# Antibody side chains at the surface of a DUF2188 protein

The target is a DUF2188 domain-containing protein from Microbacterium.

Target sequence: MNITWKQADHDVYVATRDGEYAGFVAVDGASHVLHDRHSRRLGSYPSLSAARSALESFGAPASASAHRPRRSARSRRRPSTARSR

Starting Fv, with heavy (HC) and light (LC) chains each numbered sequentially: VH: DVQLQESGPSLVKPSQTLSLTCSVTGDSVTKGIWSWIRKFPGNRLEYMGYVNYVGIPEYNPSLKSRISITRDTSKNQYYLDLNSVTTEDTATYYCANTLKGYWGQGTLVTVSA VL: DIVLTQSPATLSVTPGNSVSLSCRASQSVSDQLHWYQQKSHESPRLLIKYASESVSGIPSRFRGRGRGTRFRLSINSVETEDFGMYFCQQSYGIPYTFGGGTKLEIK

Predicted complex (target, then binder):
């Protein structure tokens, strides 16, 4: 699963996942507030990097964690252990 | 201080398109999630949809075949178009940024022959 | 659609007493539940967002709690300006939905 980011405004970054709108981050001072494609607030983060990593975690398939160049999410899921972060 | 004001017709005939404008002052329509919500007789509220920070809308699926929400950032306005109206679309229509707590005064739209 | 069921439909209270209003979701909405007040001839007013977060300008006697499917709005020591309709709204499932409302009226 590929997430790409584009800056849509000086304080807004938009995510697409596999070519589809996946959400955005709105920056207010030091706060980076992550929203999904349905505008649900997923969390507030101290950096864009942290918010980006969090979106990758929310989007990860439960079984896809064995090994990865990016992205995960959560716990009783089937881990594929080889994957970081 | 932020103000939202709805404008448009108060009477629309069945089968026509209902078109409303929300004029926003004190904040930018590019900064937030800007919604249309309607209240039917009998106090039932319906979330119709919104346009987001980058101009991408999301609609109530029950309306998706006939609703359009757009914005004009140069005028700082956003719009509702609802096609093929019936008397069941009679309601008070609000523009709102609900999580910032901003609401327009509401405008009653009656659909009647 | 996620159905929000508010109870009671009407709540009569003497000013100075405390009340609790209920909102139950037909499936989990996590913390994505918000409370509004609407007085006669006024637009809705946001009271509580994300189940329990305070809103600037709203008196501290309004408090929210809950997560998942069960939510409550408490009003400690109701004042005469508090009478009107109260709605819960979820922003988790599509479409976003409102509850049917609770009318708070003077006893």
């Amino acid at each position: 699963m590929n997430i790409t980011w584009k800056q849509a405004d000086h304080d807004v970054y938009v995510a697409t996942r596999d070519g589809e709108y996946a959400g955005f981050v709105a920056v207010d001072g030091a706060s980076h507030v992550l929203h999904d494609r349905h505008s649900r607030r997923l969390g507030s983060y101290p950096s864009l990097s942290a918010a980006r990593s969090a979106l990758e975690s929310f989007g990860a398939p439960a079984s896809a964690s064995a090994h990865r160049p990016r992205r995960s999410a959560r716990s009783r899921r089937r881990p594929s252990t080889a994957r970081s972060r | 201080d932020v103000q939202l004001q709805e404008s448009g017709p108060s009477l629309v005939k069945p089968s026509q398109t209902l078109s409303l404008t929300c004029s926003v002052t004190g904040d930018s329509v590019t900064k937030g999630i800007w919604s249309w919500i309607r209240k039917f007789p009998g106090n039932r509220l319906e979330y119709m949809g919104y346009v987001n920070y980058v101009g991408i809308p999301e609609y109530n699926p029950s309306l998706k075949s006939r609703i359009s929400i757009t914005r004009d950032t140069s005028k700082n306005q956003y719009y509702l178009d609802l096609n093929s109206v019936t008397t069941e679309d009679t309601a008070t229509y609000y523009c709102a940024n609900t999580l910032k707590g901003y609401w327009g005064q509401g405008t009653l739209v009656t659909v009647s022959a | 659609d996620i159905v929000l069921t508010q109870s009671p439909a009407t709540l009569s209270v003497t000013p100075g007493n405390s009340v609790s209003l209920s909102c139950r979701a037909s499936q989990s909405v996590s913390d994505q539940l918000h409370w509004y007040q609407q007085k006669s001839h006024e637009s809705p007013r946001l009271l509580i967002k994300y189940a329990s977060e305070s809103v600037s300008g709203i008196p501290s006697r309004f408090r929210g709690r809950g997560r998942g499917t069960r939510f409550r709005l408490s009003i400690n020591s109701v004042e005469t300006e508090d009478f009107g309709m109260y709605f819960c709204q979820q922003s988790y499932g599509i479409p976003y939905t409102f509850g049917g409302g609770t009318k708070l009226e003077i006893k």

All structures and binding changes here come from computation, not laboratory measurement.

## Round 1: HC E58P and LC Y50F

HC E58P in CDR-H2, together with LC Y50F in CDR-L2, is strongly disfavored by the calculation. In the starting design, HC Glu58 hydrogen-bonds to target His38, and LC Tyr50 lies against target Arg41. Proline cannot supply that side-chain bond, while phenylalanine keeps the ring but lacks the hydroxyl. No reliable pose emerges to show which loss matters.

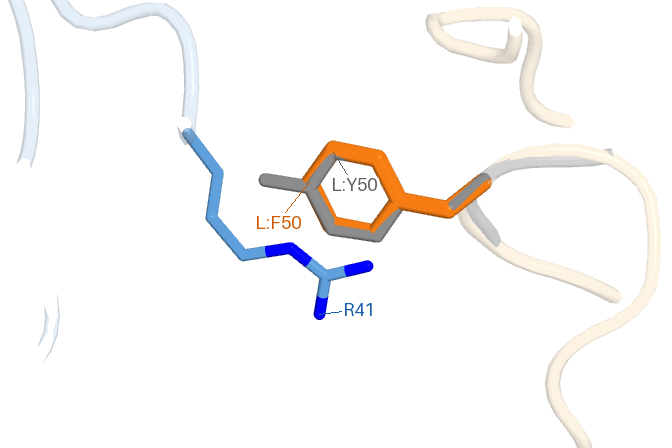
LC Y50F overlaid on the earlier pose beside Arg41, with the old side chain gray, the new one orange and the target blue. Throughout, dashed lines are the polar contacts of just the one model drawn; the text counts only contacts that most of the models share.

## Round 2: LC Y50Q and Y92D

With LC Y50Q and the CDR-L3 replacement Y92D, the modelled interaction gets much weaker. The two tyrosines rest against target Arg41 and Arg40, respectively. Aspartate might seem a natural partner for arginine, but removing both rings probably sacrifices broad packing surfaces. The variant's pose is too uncertain to confirm this.

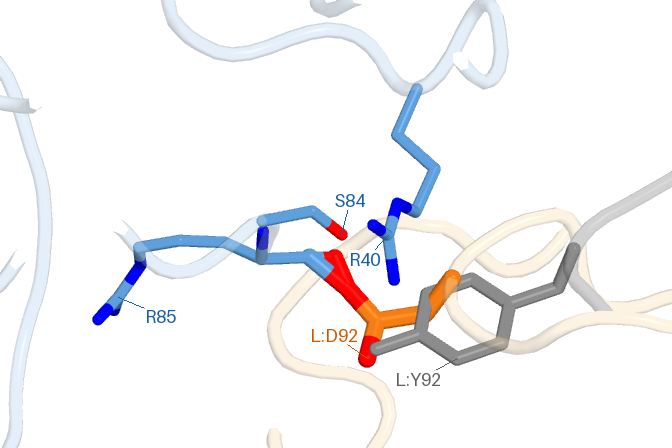
LC Y92D with target Arg40, Ser84 and Arg85.

## Round 3: HC N52S and LC Q32L

The pairing of HC N52S (CDR-H2) and LC Q32L (CDR-L1) comes out behind in the prediction. HC Asn52 hydrogen-bonds to target Tyr21, whereas serine only packs there. LC Gln32 bonds to the target's Arg41 backbone, whereas leucine, lacking polar side-chain atoms, leans on Arg40. The pose shifts, and either lost bond could contribute. The starting design remains the running best.

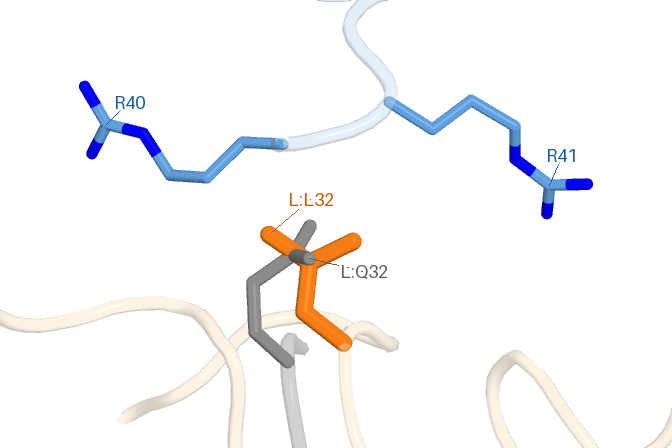
LC Q32L with target Arg40 and Arg41.

## Round 4: HC Y53P and LC I94P

Introducing HC Y53P in CDR-H2 and LC I94P in CDR-L3 is predicted to improve binding. HC Pro53 keeps tyrosine's contacts with target Val12 and Phe24 but gives up Ala26. LC Pro94 meets target His38, as isoleucine does.

The binder resettles, bringing HC Lys31 against target Asp11 and Val12, and HC Ile33 against Phe24. Compact, rigid residues may allow a closer fit, though neither can be credited separately. Both enter the running best.

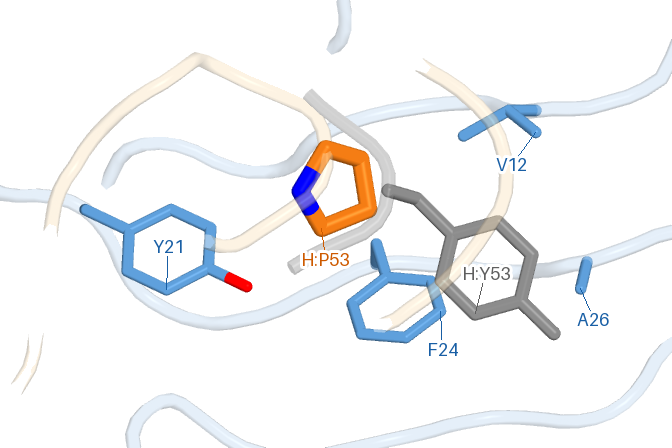
HC Y53P with target Val12, Tyr21, Phe24 and Ala26.

## Round 5: LC Y96K

LC Y96K, in CDR-L3, is favored by the calculation and is carried forward. Both tyrosine and lysine hydrogen-bond to the backbone of target His38, so the contacts do not explain the gain. A flexible, charged donor may simply suit that backbone better.

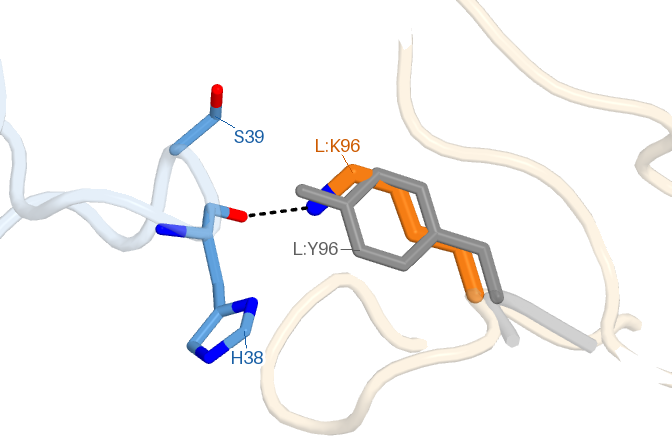
LC Y96K with target His38 and Ser39.

## Round 6: HC T30Y and E58L

HC T30Y in CDR-H1, combined with HC E58L, is inferior by the score. HC Thr30 hydrogen-bonds to target Asp9, but tyrosine only grazes Ala8 and Val12. Leucine abandons the hold of HC Glu58 on target His38. As the pose moves, the bond from HC Asn52 to target Tyr21 also goes. Losing several polar links plausibly accounts for the decline.

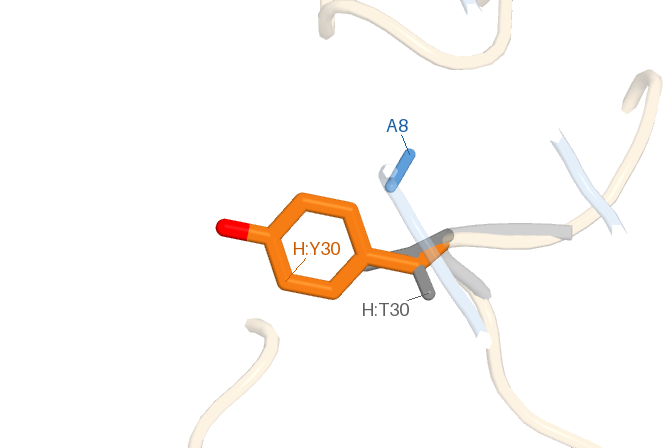
HC T30Y near target Ala8, with the old binder laid onto the new pose.

## Round 7: HC K100R

HC K100R, in CDR-H3, leaves predicted binding about level and is not retained. Neither basic side chain engages the target consistently. The bond between HC Asn52 and target Tyr21 disappears without evident cost, suggesting that it is dispensable.

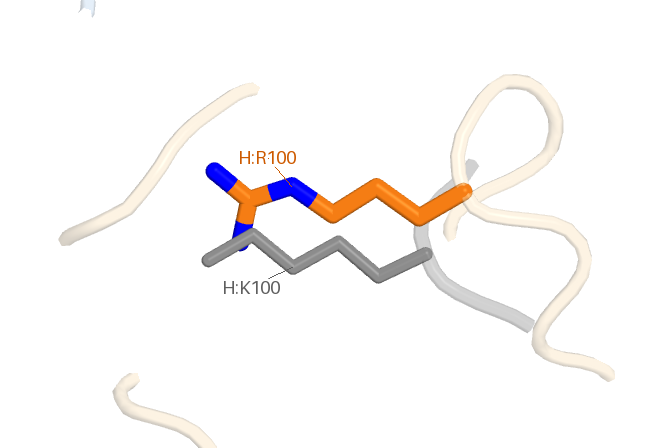
HC K100R, with no target residue near enough to draw.

## Round 8: HC P53F

HC P53F is predicted to impair binding. Phenylalanine touches the same target residues as proline, Val12 and Phe24, but the pose shifts and HC Ile33 leaves target Ser39. Since the earlier tyrosine also belongs to a lower-ranked design, this hydrophobic strand surface seems to suit a compact residue better than an aromatic one.

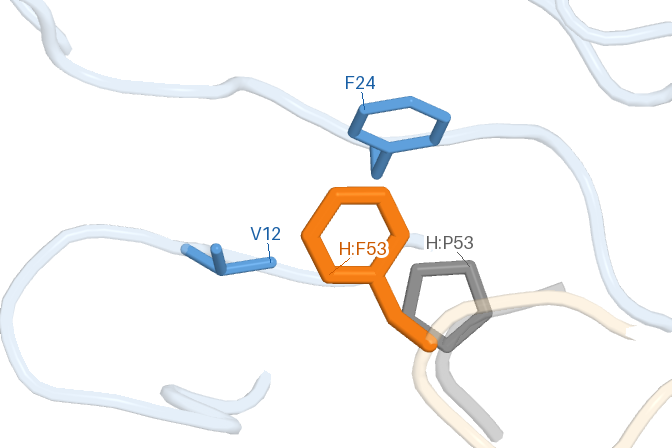
HC P53F with target Val12 and Phe24, the old binder superimposed on the new pose.

## Round 9: HC Y50W and LC Y50V

A design carrying HC Y50W in CDR-H2 and LC Y50V comes out far behind in the prediction. HC Tyr50 lies against target Ser39 and hydrogen-bonds to both it and the His38 backbone. Tryptophan is bulkier and lacks the hydroxyl, while valine removes the LC ring beside target Arg41. Either could be harmful, but there is no dependable pose to examine.

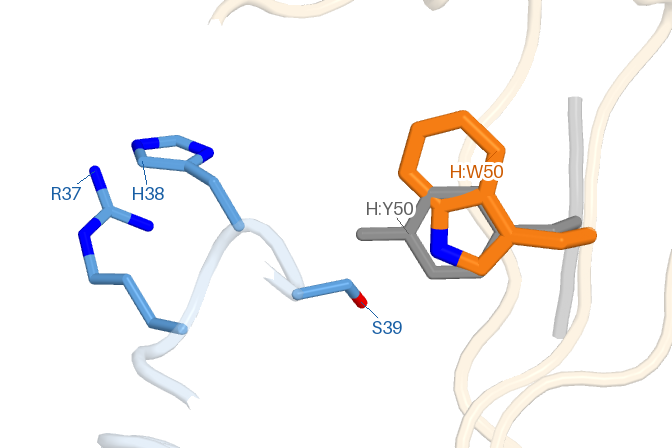
HC Y50W with target Arg37, His38 and Ser39.

## Round 10: HC G32Q and V54Y

With HC G32Q in CDR-H1 and HC V54Y in CDR-H2, the modelled interaction gets stronger. Like glycine, HC Gln32 has no lasting target contact here. HC Tyr54 keeps valine's packing on target Val14 and Tyr21 and extends it to Thr16, although Tyr21 loses its bond to HC Asn52 and its packing with HC Ile56. Wider coverage of the strands is a plausible cause, but the replacements are not tested apart. Both join the running best.

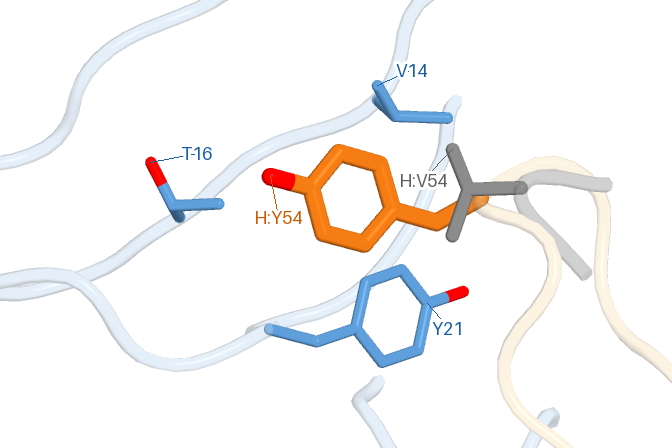
HC V54Y with target Val14, Thr16 and Tyr21.

## Round 11: HC N52M and LC Q32Y

HC N52M with LC Q32Y is markedly inferior by the score. Methionine packs on target Tyr21, as asparagine now does. LC Tyr32 preserves glutamine's Arg40 contact and Arg41 backbone bond on the target, and adds packing against Arg41.

Elsewhere HC Ile56 regains target Tyr21, but three links vanish: the LC Asp31 salt bridge to target Arg41, the LC Lys96 bond to His38, and HC Tyr54 packing on Thr16. These losses seem to outweigh the added surface.

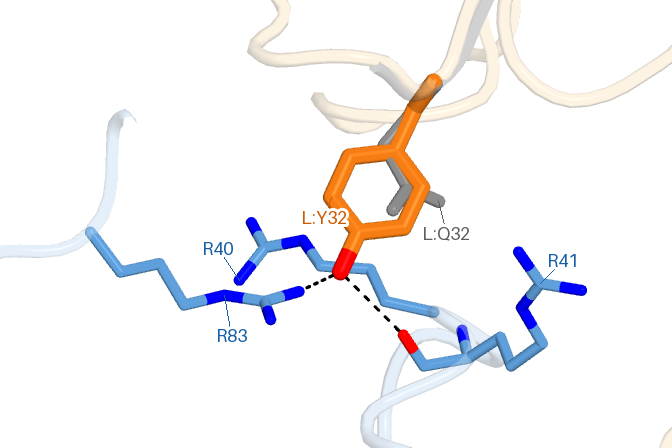
LC Q32Y with target Arg40, Arg41 and Arg83, the old binder laid onto the new pose.

## Round 12: LC Q32W

LC Q32W alone is heavily disfavored by the calculation. Tryptophan keeps glutamine's contacts and adds packing on target Arg41, while HC Ile56 returns to target Tyr21. However, LC Asp31 again loses its salt bridge, and LC Tyr92 and Pro94 part from target Arg40 and His38. A large ring here apparently disturbs its neighbors' hold on the target loop.

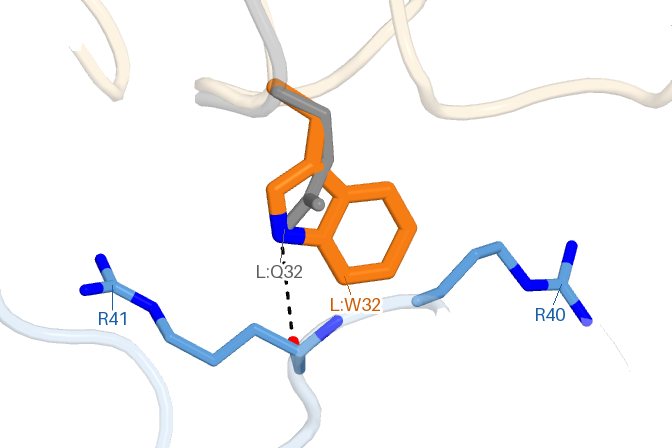
LC Q32W with target Arg40 and Arg41, the old binder overlaid on the new pose.

## Round 13: HC Y50F and E58M

HC Y50F plus E58M is predicted to impair binding severely. Without the tyrosine hydroxyl, HC Phe50 loses both hydrogen bonds and only brushes target Ser39. HC Met58 skims target Arg37 and His38 without glutamate's bond. Roughly preserving size evidently falls short when the polar groups are gone, although each replacement's share is unknown.

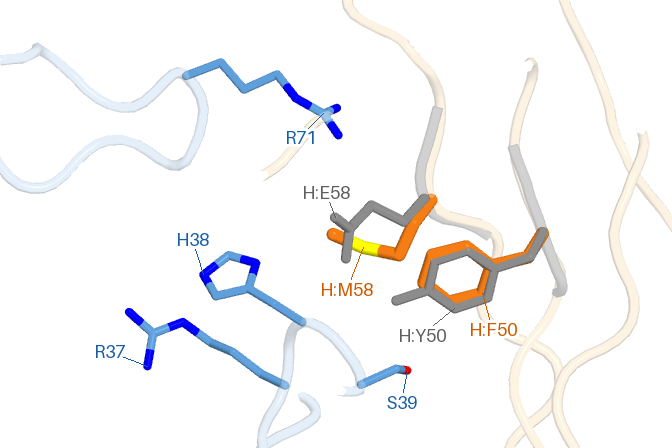
HC Y50F and E58M with target Arg37, His38 and Ser39, the old binder laid onto the new pose.

## Round 14: LC Y92W and P94F

Under LC Y92W and P94F, the modelled interaction gets weaker. Tryptophan reproduces tyrosine's packing on target Arg40 and its main-chain bond to that residue. Phenylalanine fails to keep proline's contact with target His38, making LC position 94 the likelier source of the decline.

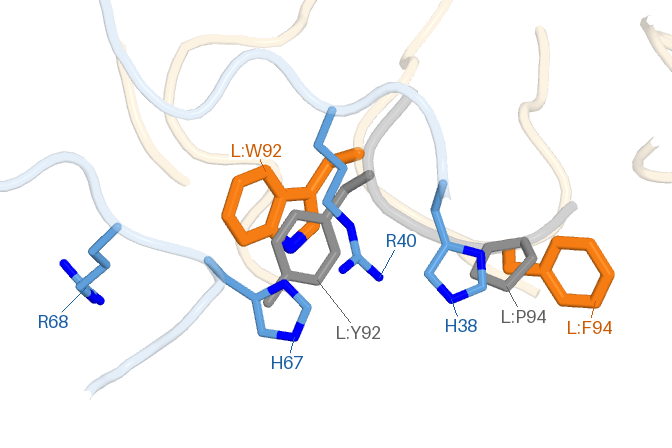
LC Y92W and P94F with target His38, Arg40, His67 and Arg68.

## Round 15: HC I56F and LC Q32W

Combining HC I56F in CDR-H2 with LC Q32W comes out far behind in the prediction. Phenylalanine loses even isoleucine's faint contact with target Tyr21. Tryptophan retains glutamine's contacts, but the LC Asp31 salt bridge and LC Tyr92 packing disappear again. Because Q32W is so costly by itself, little can be concluded about I56F.

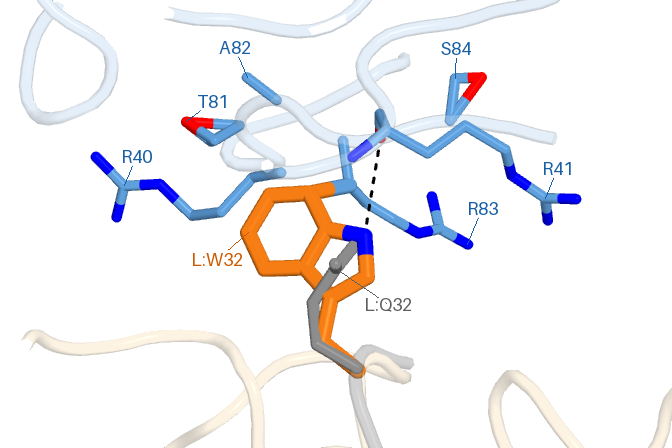
LC Q32W with target Arg40, Arg41 and Thr81 to Ser84, the old binder placed on the new pose.

## Round 16: HC K100R

HC K100R, now in the design from round 10, is essentially neutral by the score. Arginine, like lysine, finds no stable partner on the target, and the running best stands.

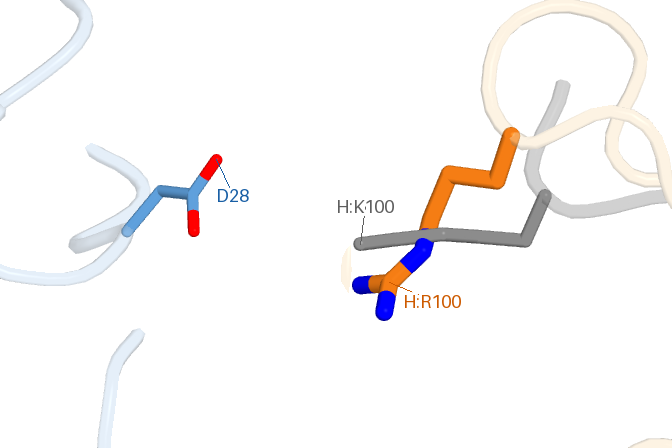
HC K100R with target Asp28.

## Round 17: HC W34L and K100R

HC W34L in CDR-H1, together with HC K100R, is favored by the calculation, and both are kept. HC Arg100 now forms a salt bridge with target Asp11 and hydrogen-bonds to the Val27 backbone. Target Asp9 exchanges side-chain contacts with HC Ser28, Thr30 and Lys31 for bonds to the main chain of the latter two. HC Lys31 also packs on target Ala8.

Neither tryptophan nor leucine at HC position 34 has a steady target contact. Since K100R alone is neutral, the smaller leucine may act indirectly, letting the loops settle so that arginine reaches its partners. W34L is never tested alone.

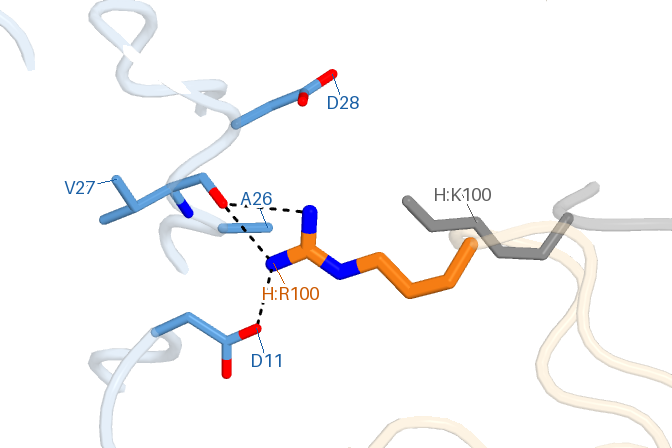
HC K100R with target Asp11, Ala26, Val27 and Asp28.

## The resulting design

The best design overall is that of round 17, carrying HC G32Q, W34L, Y53P, V54Y and K100R with LC I94P and Y96K. It ranks far above the start in predicted binding, and its interface is modelled with confidence.

Final sequences: VH: DVQLQESGPSLVKPSQTLSLTCSVTGDSVTKQILSWIRKFPGNRLEYMGYVNPYGIPEYNPSLKSRISITRDTSKNQYYLDLNSVTTEDTATYYCANTLRGYWGQGTLVTVSA VL: DIVLTQSPATLSVTPGNSVSLSCRASQSVSDQLHWYQQKSHESPRLLIKYASESVSGIPSRFRGRGRGTRFRLSINSVETEDFGMYFCQQSYGPPKTFGGGTKLEIK

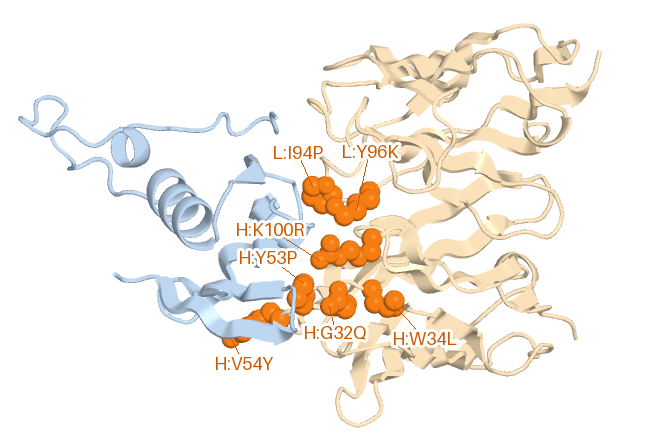
The final complex, with the target pale blue, the binder pale orange and side chains differing from the start as orange spheres.

## What this target wants from a binder

Along the target's His38 to Arg41 loop, the predictions favor hydrogen-bonding side chains: HC Tyr50 and Glu58, and LC Gln32 and Lys96. Target Arg40 and Arg41 take aromatic packing from LC Tyr92 and Tyr50, while LC Asp31 and Glu53 form salt bridges with Arg41.

On the strands, the favored designs place compact HC Pro53 against target Val12 and Phe24, and broad HC Tyr54 across Val14, Thr16 and Tyr21. The target's acidic residues take polar or basic partners: HC Gln32 now bonds to Asp9 and Asp11, HC Arg100 pairs with Asp11 in the presence of HC Leu34, and LC Lys49 pairs with Asp28.

The calculations argue against large rings at LC position 32 and HC position 53. On the less certain evidence of paired replacements, they also discourage bulk at LC position 94, removing the polar groups at HC positions 50 and 58, and replacing LC Tyr50. Added surface appears useful only when the surrounding hold on the target loop survives.